# Tuning a nanobody against Fe2+ transport system protein A

The target is Fe2+ transport system protein A from Bacillota, a small protein associated with bacterial iron uptake.

Target sequence: MNKSSQIISSCDMTRRQEGVVAELATDNGSILRKLMSMGILPGTRIKLIQKFPSYVFQVGYTQVAVDREIASVISVNV

Starting nanobody: QVQLQESGGGLVQAGGSLRLSCAASGSTSGITSMGWYRQAPGKQREFVAISVDRDTFYAGSVKGRFTISRDNAKNTVYLQMNSLEPEDTAVYYCNVRTRAGLYWGQGTQVTVSA

The site centres on a target helix carrying G29, S30, L32, R33, M36 and S37. On one side lie L24, in a strand, and the loop residues T26, D27 and N28; on the other, L41 and P42.

Every structure and effect on binding here is computed, not measured. Each candidate is built on the running best and compared with it. Substitutions always belong to the nanobody, which is numbered sequentially.

## T32→Y and V52→A

What if one side chain grows while another shrinks? T32 in CDR1 rests against target D27, and V52 in CDR2 against target G29, L32 and R33.

The pair is predicted to weaken binding greatly, leaving no reliable pose. Tyrosine may crowd the loop, or alanine may leave a gap against the helix.

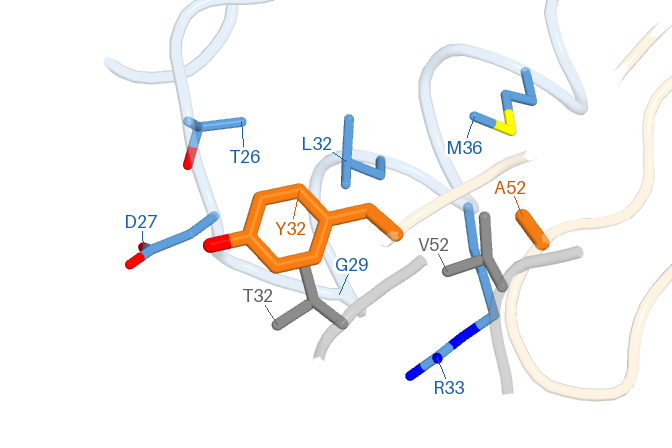
T32→Y and V52→A near target D27, G29, L32 and R33, with old side chains gray, new ones orange and target residues blue. Here and below, any dashes link polar atoms that lie close in one sampled model; some don't hold up in repeat predictions, and the text doesn't count them.

## D53→S and R97→Q

Can neutral groups replace two charges? D53 in CDR2 forms a salt bridge with target R33. R97 in CDR3 pairs with target E23, touches target L32 and hydrogen-bonds to the target backbone at L24 and T26.

Predicted binding weakens sharply, and the placement becomes uncertain. Glutamine probably lacks the reach and hydrogen-bond donors to replace arginine, though serine may share the blame.

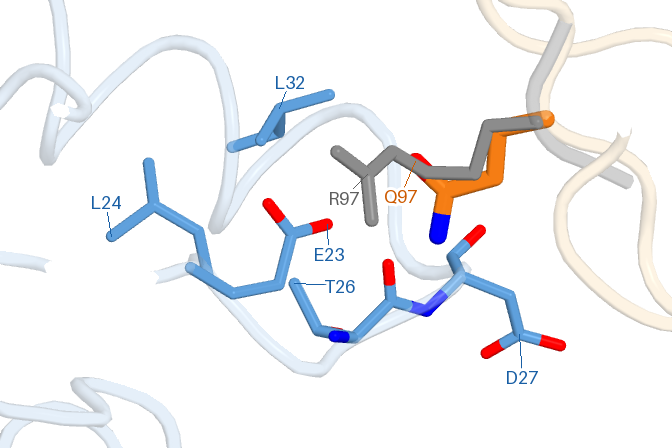
R97→Q overlaid on the earlier pose, near target E23, L24 and T26.

## V52→G and L102→I

Does position 52 need a side chain? V52 lies against the target helix, while L102 in CDR3 only grazes target E23.

This candidate is predicted to weaken binding severely and has no dependable pose. Glycine is the likelier cause, since it removes packing and loosens the backbone.

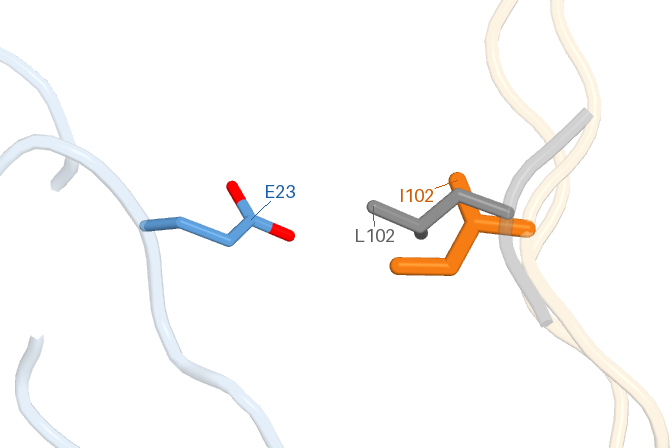
L102→I overlaid on the earlier pose, beside target E23.

## V52→Y and R97→Q

Would a ring at 52 work alongside glutamine at 97? V52 meets the target helix, and R97 holds the neighbouring target backbone.

The prediction is much weaker binding, with no clear placement. Tyrosine may be too bulky, but losing the arginine could be enough by itself.

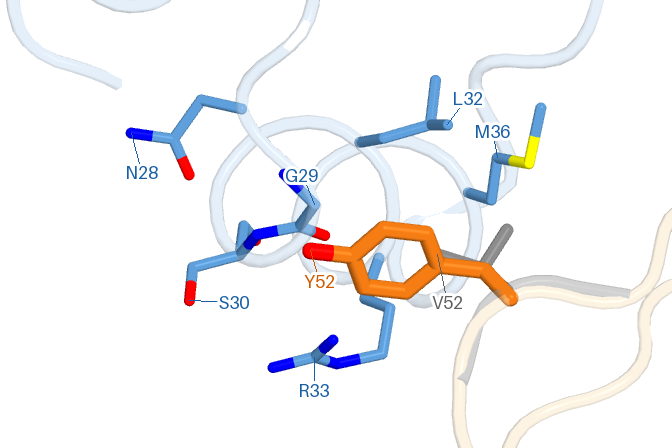
V52→Y overlaid on the earlier pose, near target G29, L32 and R33.

## T32→R, D55→Y and R99→N

Can the charges be rearranged? T32 touches target D27, which also forms a salt bridge with R99 in CDR3. D55 in CDR2 lies against target R33 and pairs with its charge.

The trio is predicted to weaken binding drastically, and the pose is unresolved. Both salt-bridging side chains are gone, and arginine may not fit at 32.

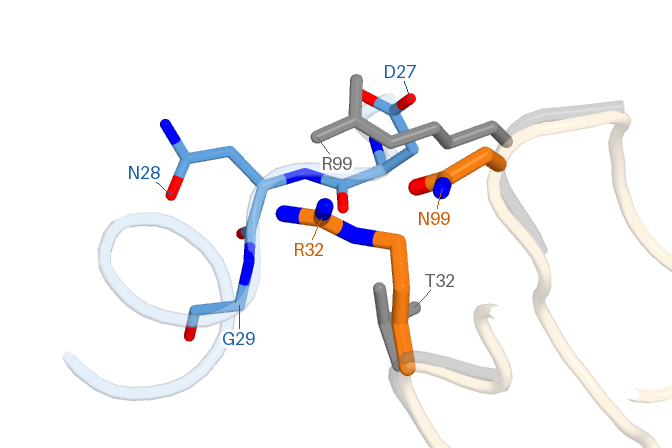
T32→R and R99→N overlaid on the earlier pose, near target D27.

## T32→V, D53→Q and R99→I

What about three less polar side chains? T32 and R99 both meet target D27, and D53 pairs with target R33.

Together they are predicted to strengthen binding, giving a new running best. V32 still rests on target D27, which I99 only brushes. Q53 lies against target G29 and hydrogen-bonds to target S30. Those two salt bridges are apparently dispensable here, perhaps offset by glutamine's contacts or valine's packing.

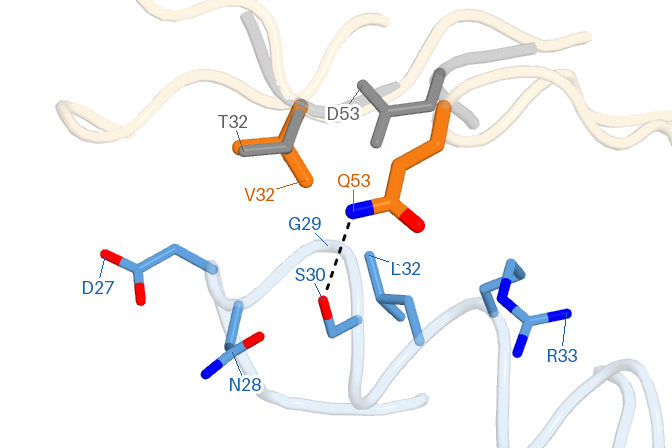
D53→Q and T32→V near target D27, G29, S30 and R33.

## Q53→D and A100→R

What happens if aspartate returns, with an arginine added in CDR3? Q53 contacts target G29 and S30, while A100 has no lasting contact.

Predicted binding is essentially unchanged, so the running best stays. D53 only skims target R33, and R100 finds no steady partner. The hydrogen bond to target S30 therefore seems optional.

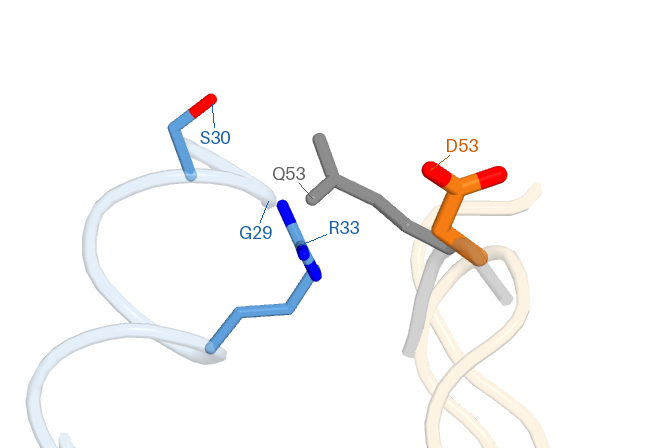
Q53→D beside target G29, S30 and R33.

## I50→L and F57→Y

How do close relatives fare in CDR2? I50 sits on target M36, and F57 spans target R33, M36, S37 and L41.

These substitutions are predicted to weaken binding greatly, with no trustworthy pose. This largely hydrophobic patch may reject leucine's different branching, tyrosine's hydroxyl, or both.

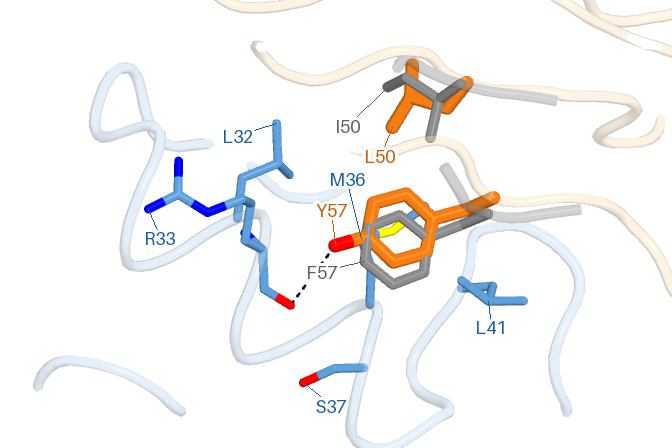
F57→Y and I50→L near target R33, M36, S37 and L41.

## V32→L and I50→L

Does leucine suit two β-branched positions? V32 leans on target D27, and I50 on target M36.

Binding is predicted to weaken steeply, and no convincing arrangement emerges. Both side chains stay hydrophobic, which suggests that shape matters in at least one spot.

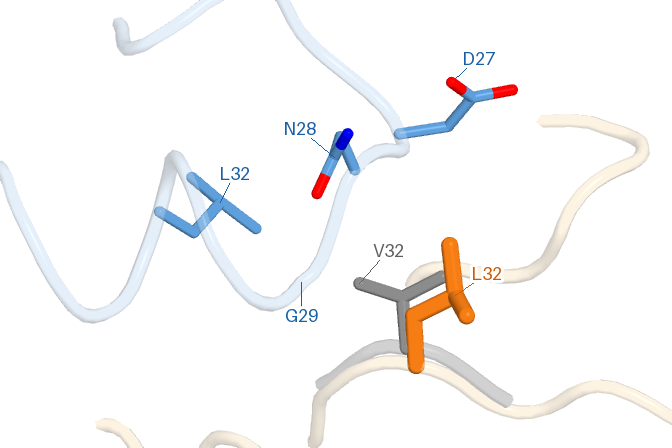
V32→L overlaid on the earlier pose, near target D27 and G29.

## Q53→E, D55→E and R97→V

Would a more acidic surface suit target R33? D55 already pairs with it, and Q53 contacts target G29 and S30. R97 binds target E23 and the backbone of target L24.

The set is predicted to weaken binding heavily, without a settled pose. Valine cannot make arginine's polar contacts, so this says little about the glutamates.

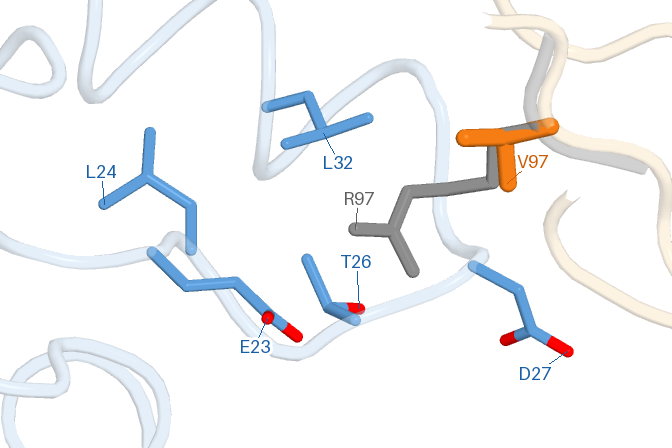
R97→V overlaid on the earlier pose, near target E23, L24 and T26.

## V32→Y, D55→T and Y58→L

Can changes across the site work together? V32 touches target D27, D55 pairs with target R33, and Y58 in CDR2 grazes target L41.

Computed binding is far weaker, and the placement is unclear. Bulk at 32, the missing acid at 55 and the missing ring at 58 are all plausible causes.

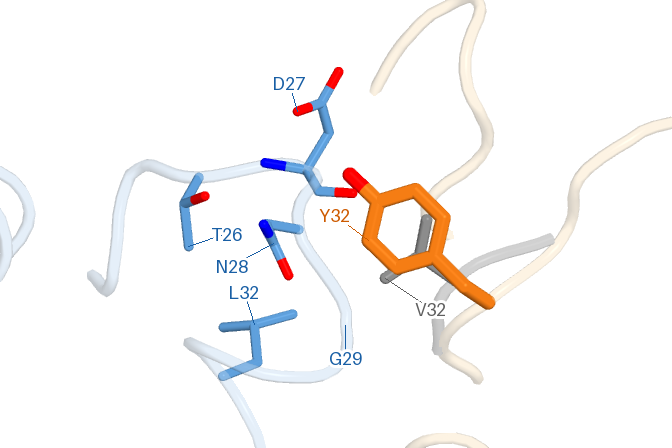
V32→Y overlaid on the earlier pose, near target D27 and G29.

## Q53→V and Y58→K

How tolerant are these two CDR2 positions? Q53 meets target G29 and S30, while Y58 hardly reaches target L41.

The pair is predicted to weaken binding substantially and yields no credible pose. The old contacts do not explain so large a drop; the loop's own shape may be disturbed.

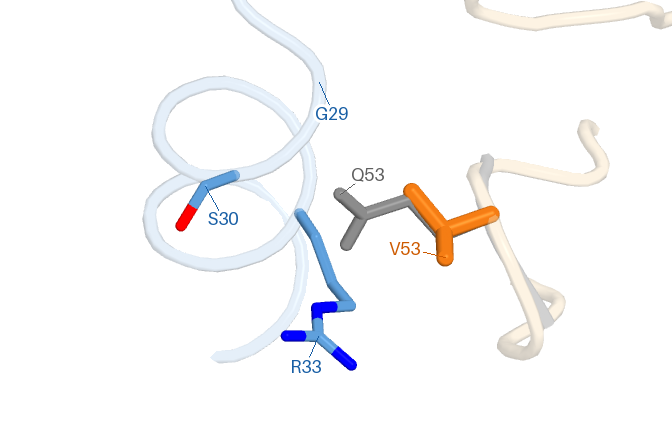
Q53→V beside target G29, S30 and R33.

## Y58→F and I99→K

What comes of dropping a hydroxyl and adding a charge? Y58 lightly touches target L41, and I99 lightly touches target D27.

This candidate is predicted to strengthen binding and becomes the running best. F58 remains peripheral, while K99 lies along target D27 and hydrogen-bonds to its backbone. Lysine's long, flexible chain plausibly suits this acidic loop, although phenylalanine may also contribute.

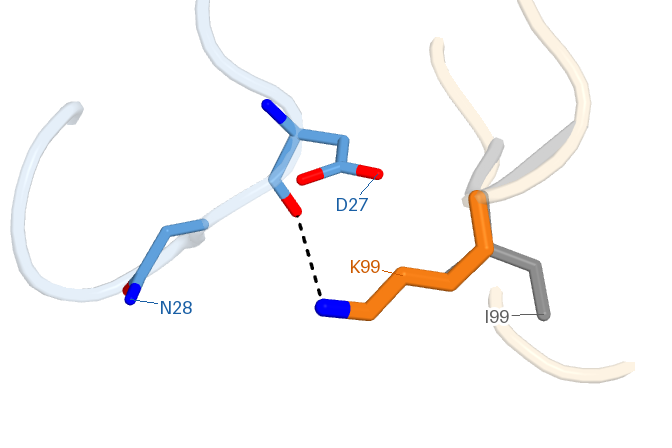
I99→K beside target D27 and N28.

## V52→F, F57→Y and R97→G

Can larger CDR2 residues accompany a trimmed CDR3? V52 and F57 cover the target helix, and R97 hydrogen-bonds to the target backbone at L24 and T26.

Predicted binding weakens greatly, with no reliable docking. Three central contacts change at once, so crowding cannot be separated from the lost hydrogen bonds.

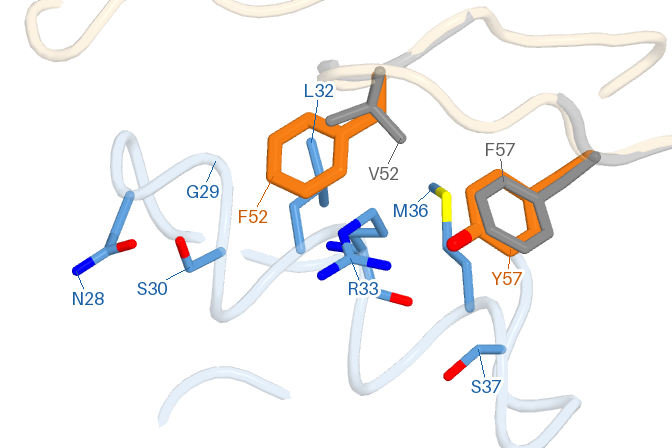
F57→Y and V52→F overlaid on the earlier pose, near target G29, R33, M36 and S37.

## V52→L, R97→K and T98→P

What about gentler swaps, plus a proline in CDR3? V52 sits on the target helix, R97 holds the target backbone, and T98 brushes target D27.

These are predicted to weaken binding by a wide margin, and the pose shifts. The new leucine meets target L32, R33 and M36. K97 contacts target E23, L24 and L32 but loses the bond to T26, and P98 has no steady partner.

Nanobody Y37 and L102 gain contacts with target P42. Meanwhile, nanobody F47 loses target P42, Q53 loses target S30 and F57 loses target L41. The new contacts apparently cannot make up for the altered fit.

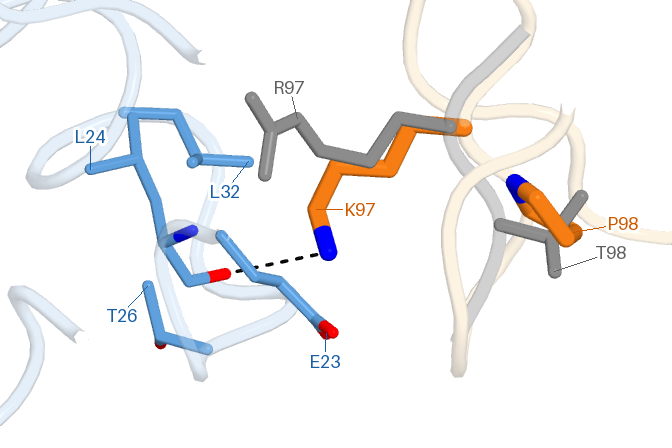
R97→K and T98→P near target E23, L24 and T26, with the old nanobody overlaid on the new pose.

## F57→L and F58→I

Do these positions need rings? F57 covers target R33, M36, S37 and L41, while F58 just reaches target L41.

The pair is predicted to weaken binding severely, leaving the pose in doubt. Leucine probably cannot cover the same area as a flat ring, though the change at 58 may matter too.

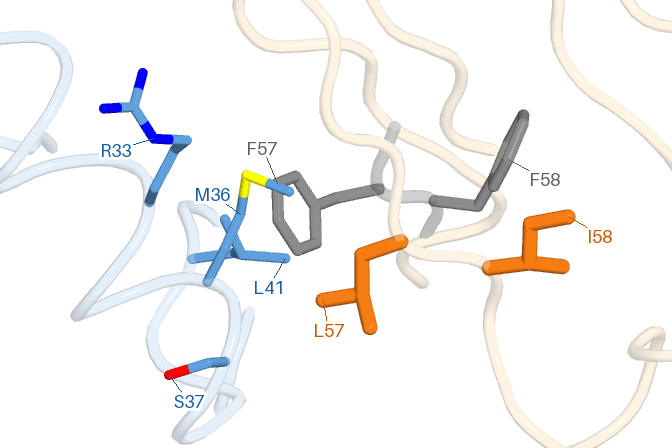
F57→L and F58→I near target R33, M36, S37 and L41.

## R54→G and D55→E

What if the acid lengthens and its neighbour shrinks? R54 in CDR2 has no lasting target contact, and D55 pairs with target R33.

The two are predicted to strengthen binding and are carried forward. G54 has no steady contact either, and E55 keeps both the packing and the salt bridge. Elsewhere, R97 now rests on target L32, and K99 forms a salt bridge with target D27. Extra reach, a freer turn or less positive charge near target R33 could each help.

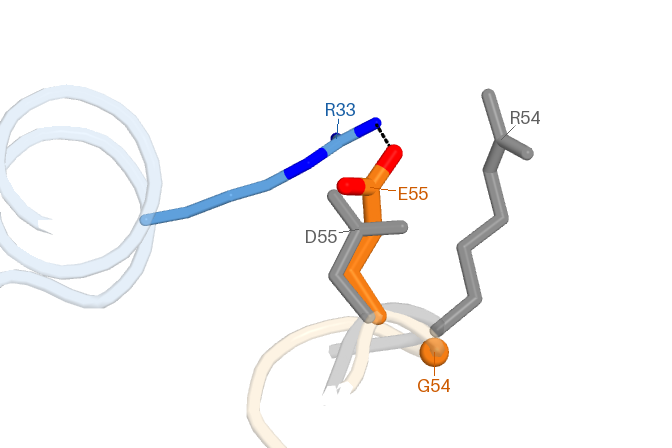
D55→E and R54→G near target R33.

## V32→T and F58→L

What do threonine and leucine do in this setting? V32 sits against target D27, and F58 skims target L41.

They are predicted to weaken binding greatly. T32 only grazes target D27 and G29, and the leucine at 58 stays peripheral. K99 loses its packing and salt bridge with target D27. Valine may help seat that loop beside the lysine, but the lost ring could also be responsible.

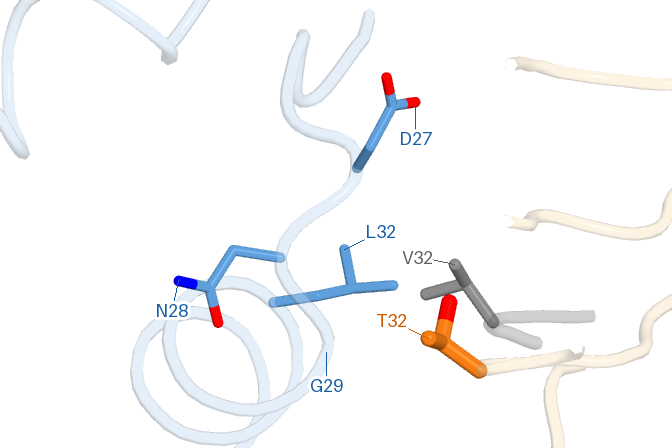
V32→T near target D27, N28 and G29.

## What this target wants

The best design carries T32→V, D53→Q, R54→G, D55→E, Y58→F and R99→K. It is predicted to bind far more strongly than the start, with moderate confidence in the modelled interface.

Final nanobody: QVQLQESGGGLVQAGGSLRLSCAASGSTSGIVSMGWYRQAPGKQREFVAISVQGETFFAGSVKGRFTISRDNAKNTVYLQMNSLEPEDTAVYYCNVRTKAGLYWGQGTQVTVSA

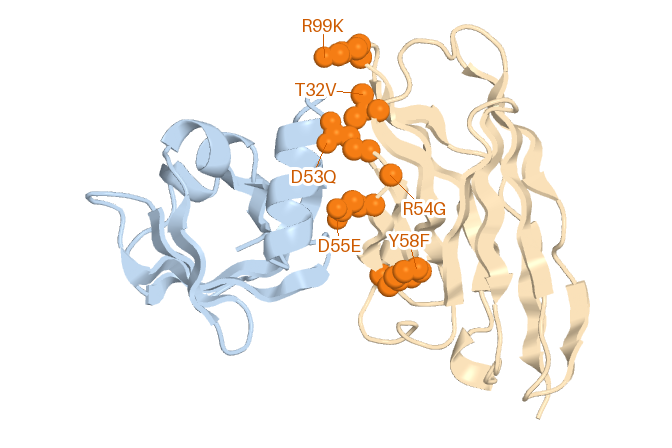
The final complex, with the target pale blue, the nanobody pale orange and side chains that differ from the start as orange spheres.

The predictions favor keeping the nanobody's hydrophobic centre: I50 on target M36, compact V52 on target G29 and R33, and F57 across the helix to target L41. Framework F47 covers target L41 and P42.

Around that centre, they favor R97 for hydrogen bonds to the target backbone at L24 and T26, an acid at 55 for target R33, and V32 with K99 at target D27. Position 53 accepts glutamine or aspartate, and glycine is tolerated at 54.

The predictions argue against resizing V52, enlarging position 32, replacing I50, F57 or R97, and removing the ring at 58. Because every candidate combines substitutions, these are patterns across candidates, and no single residue's effect is isolated.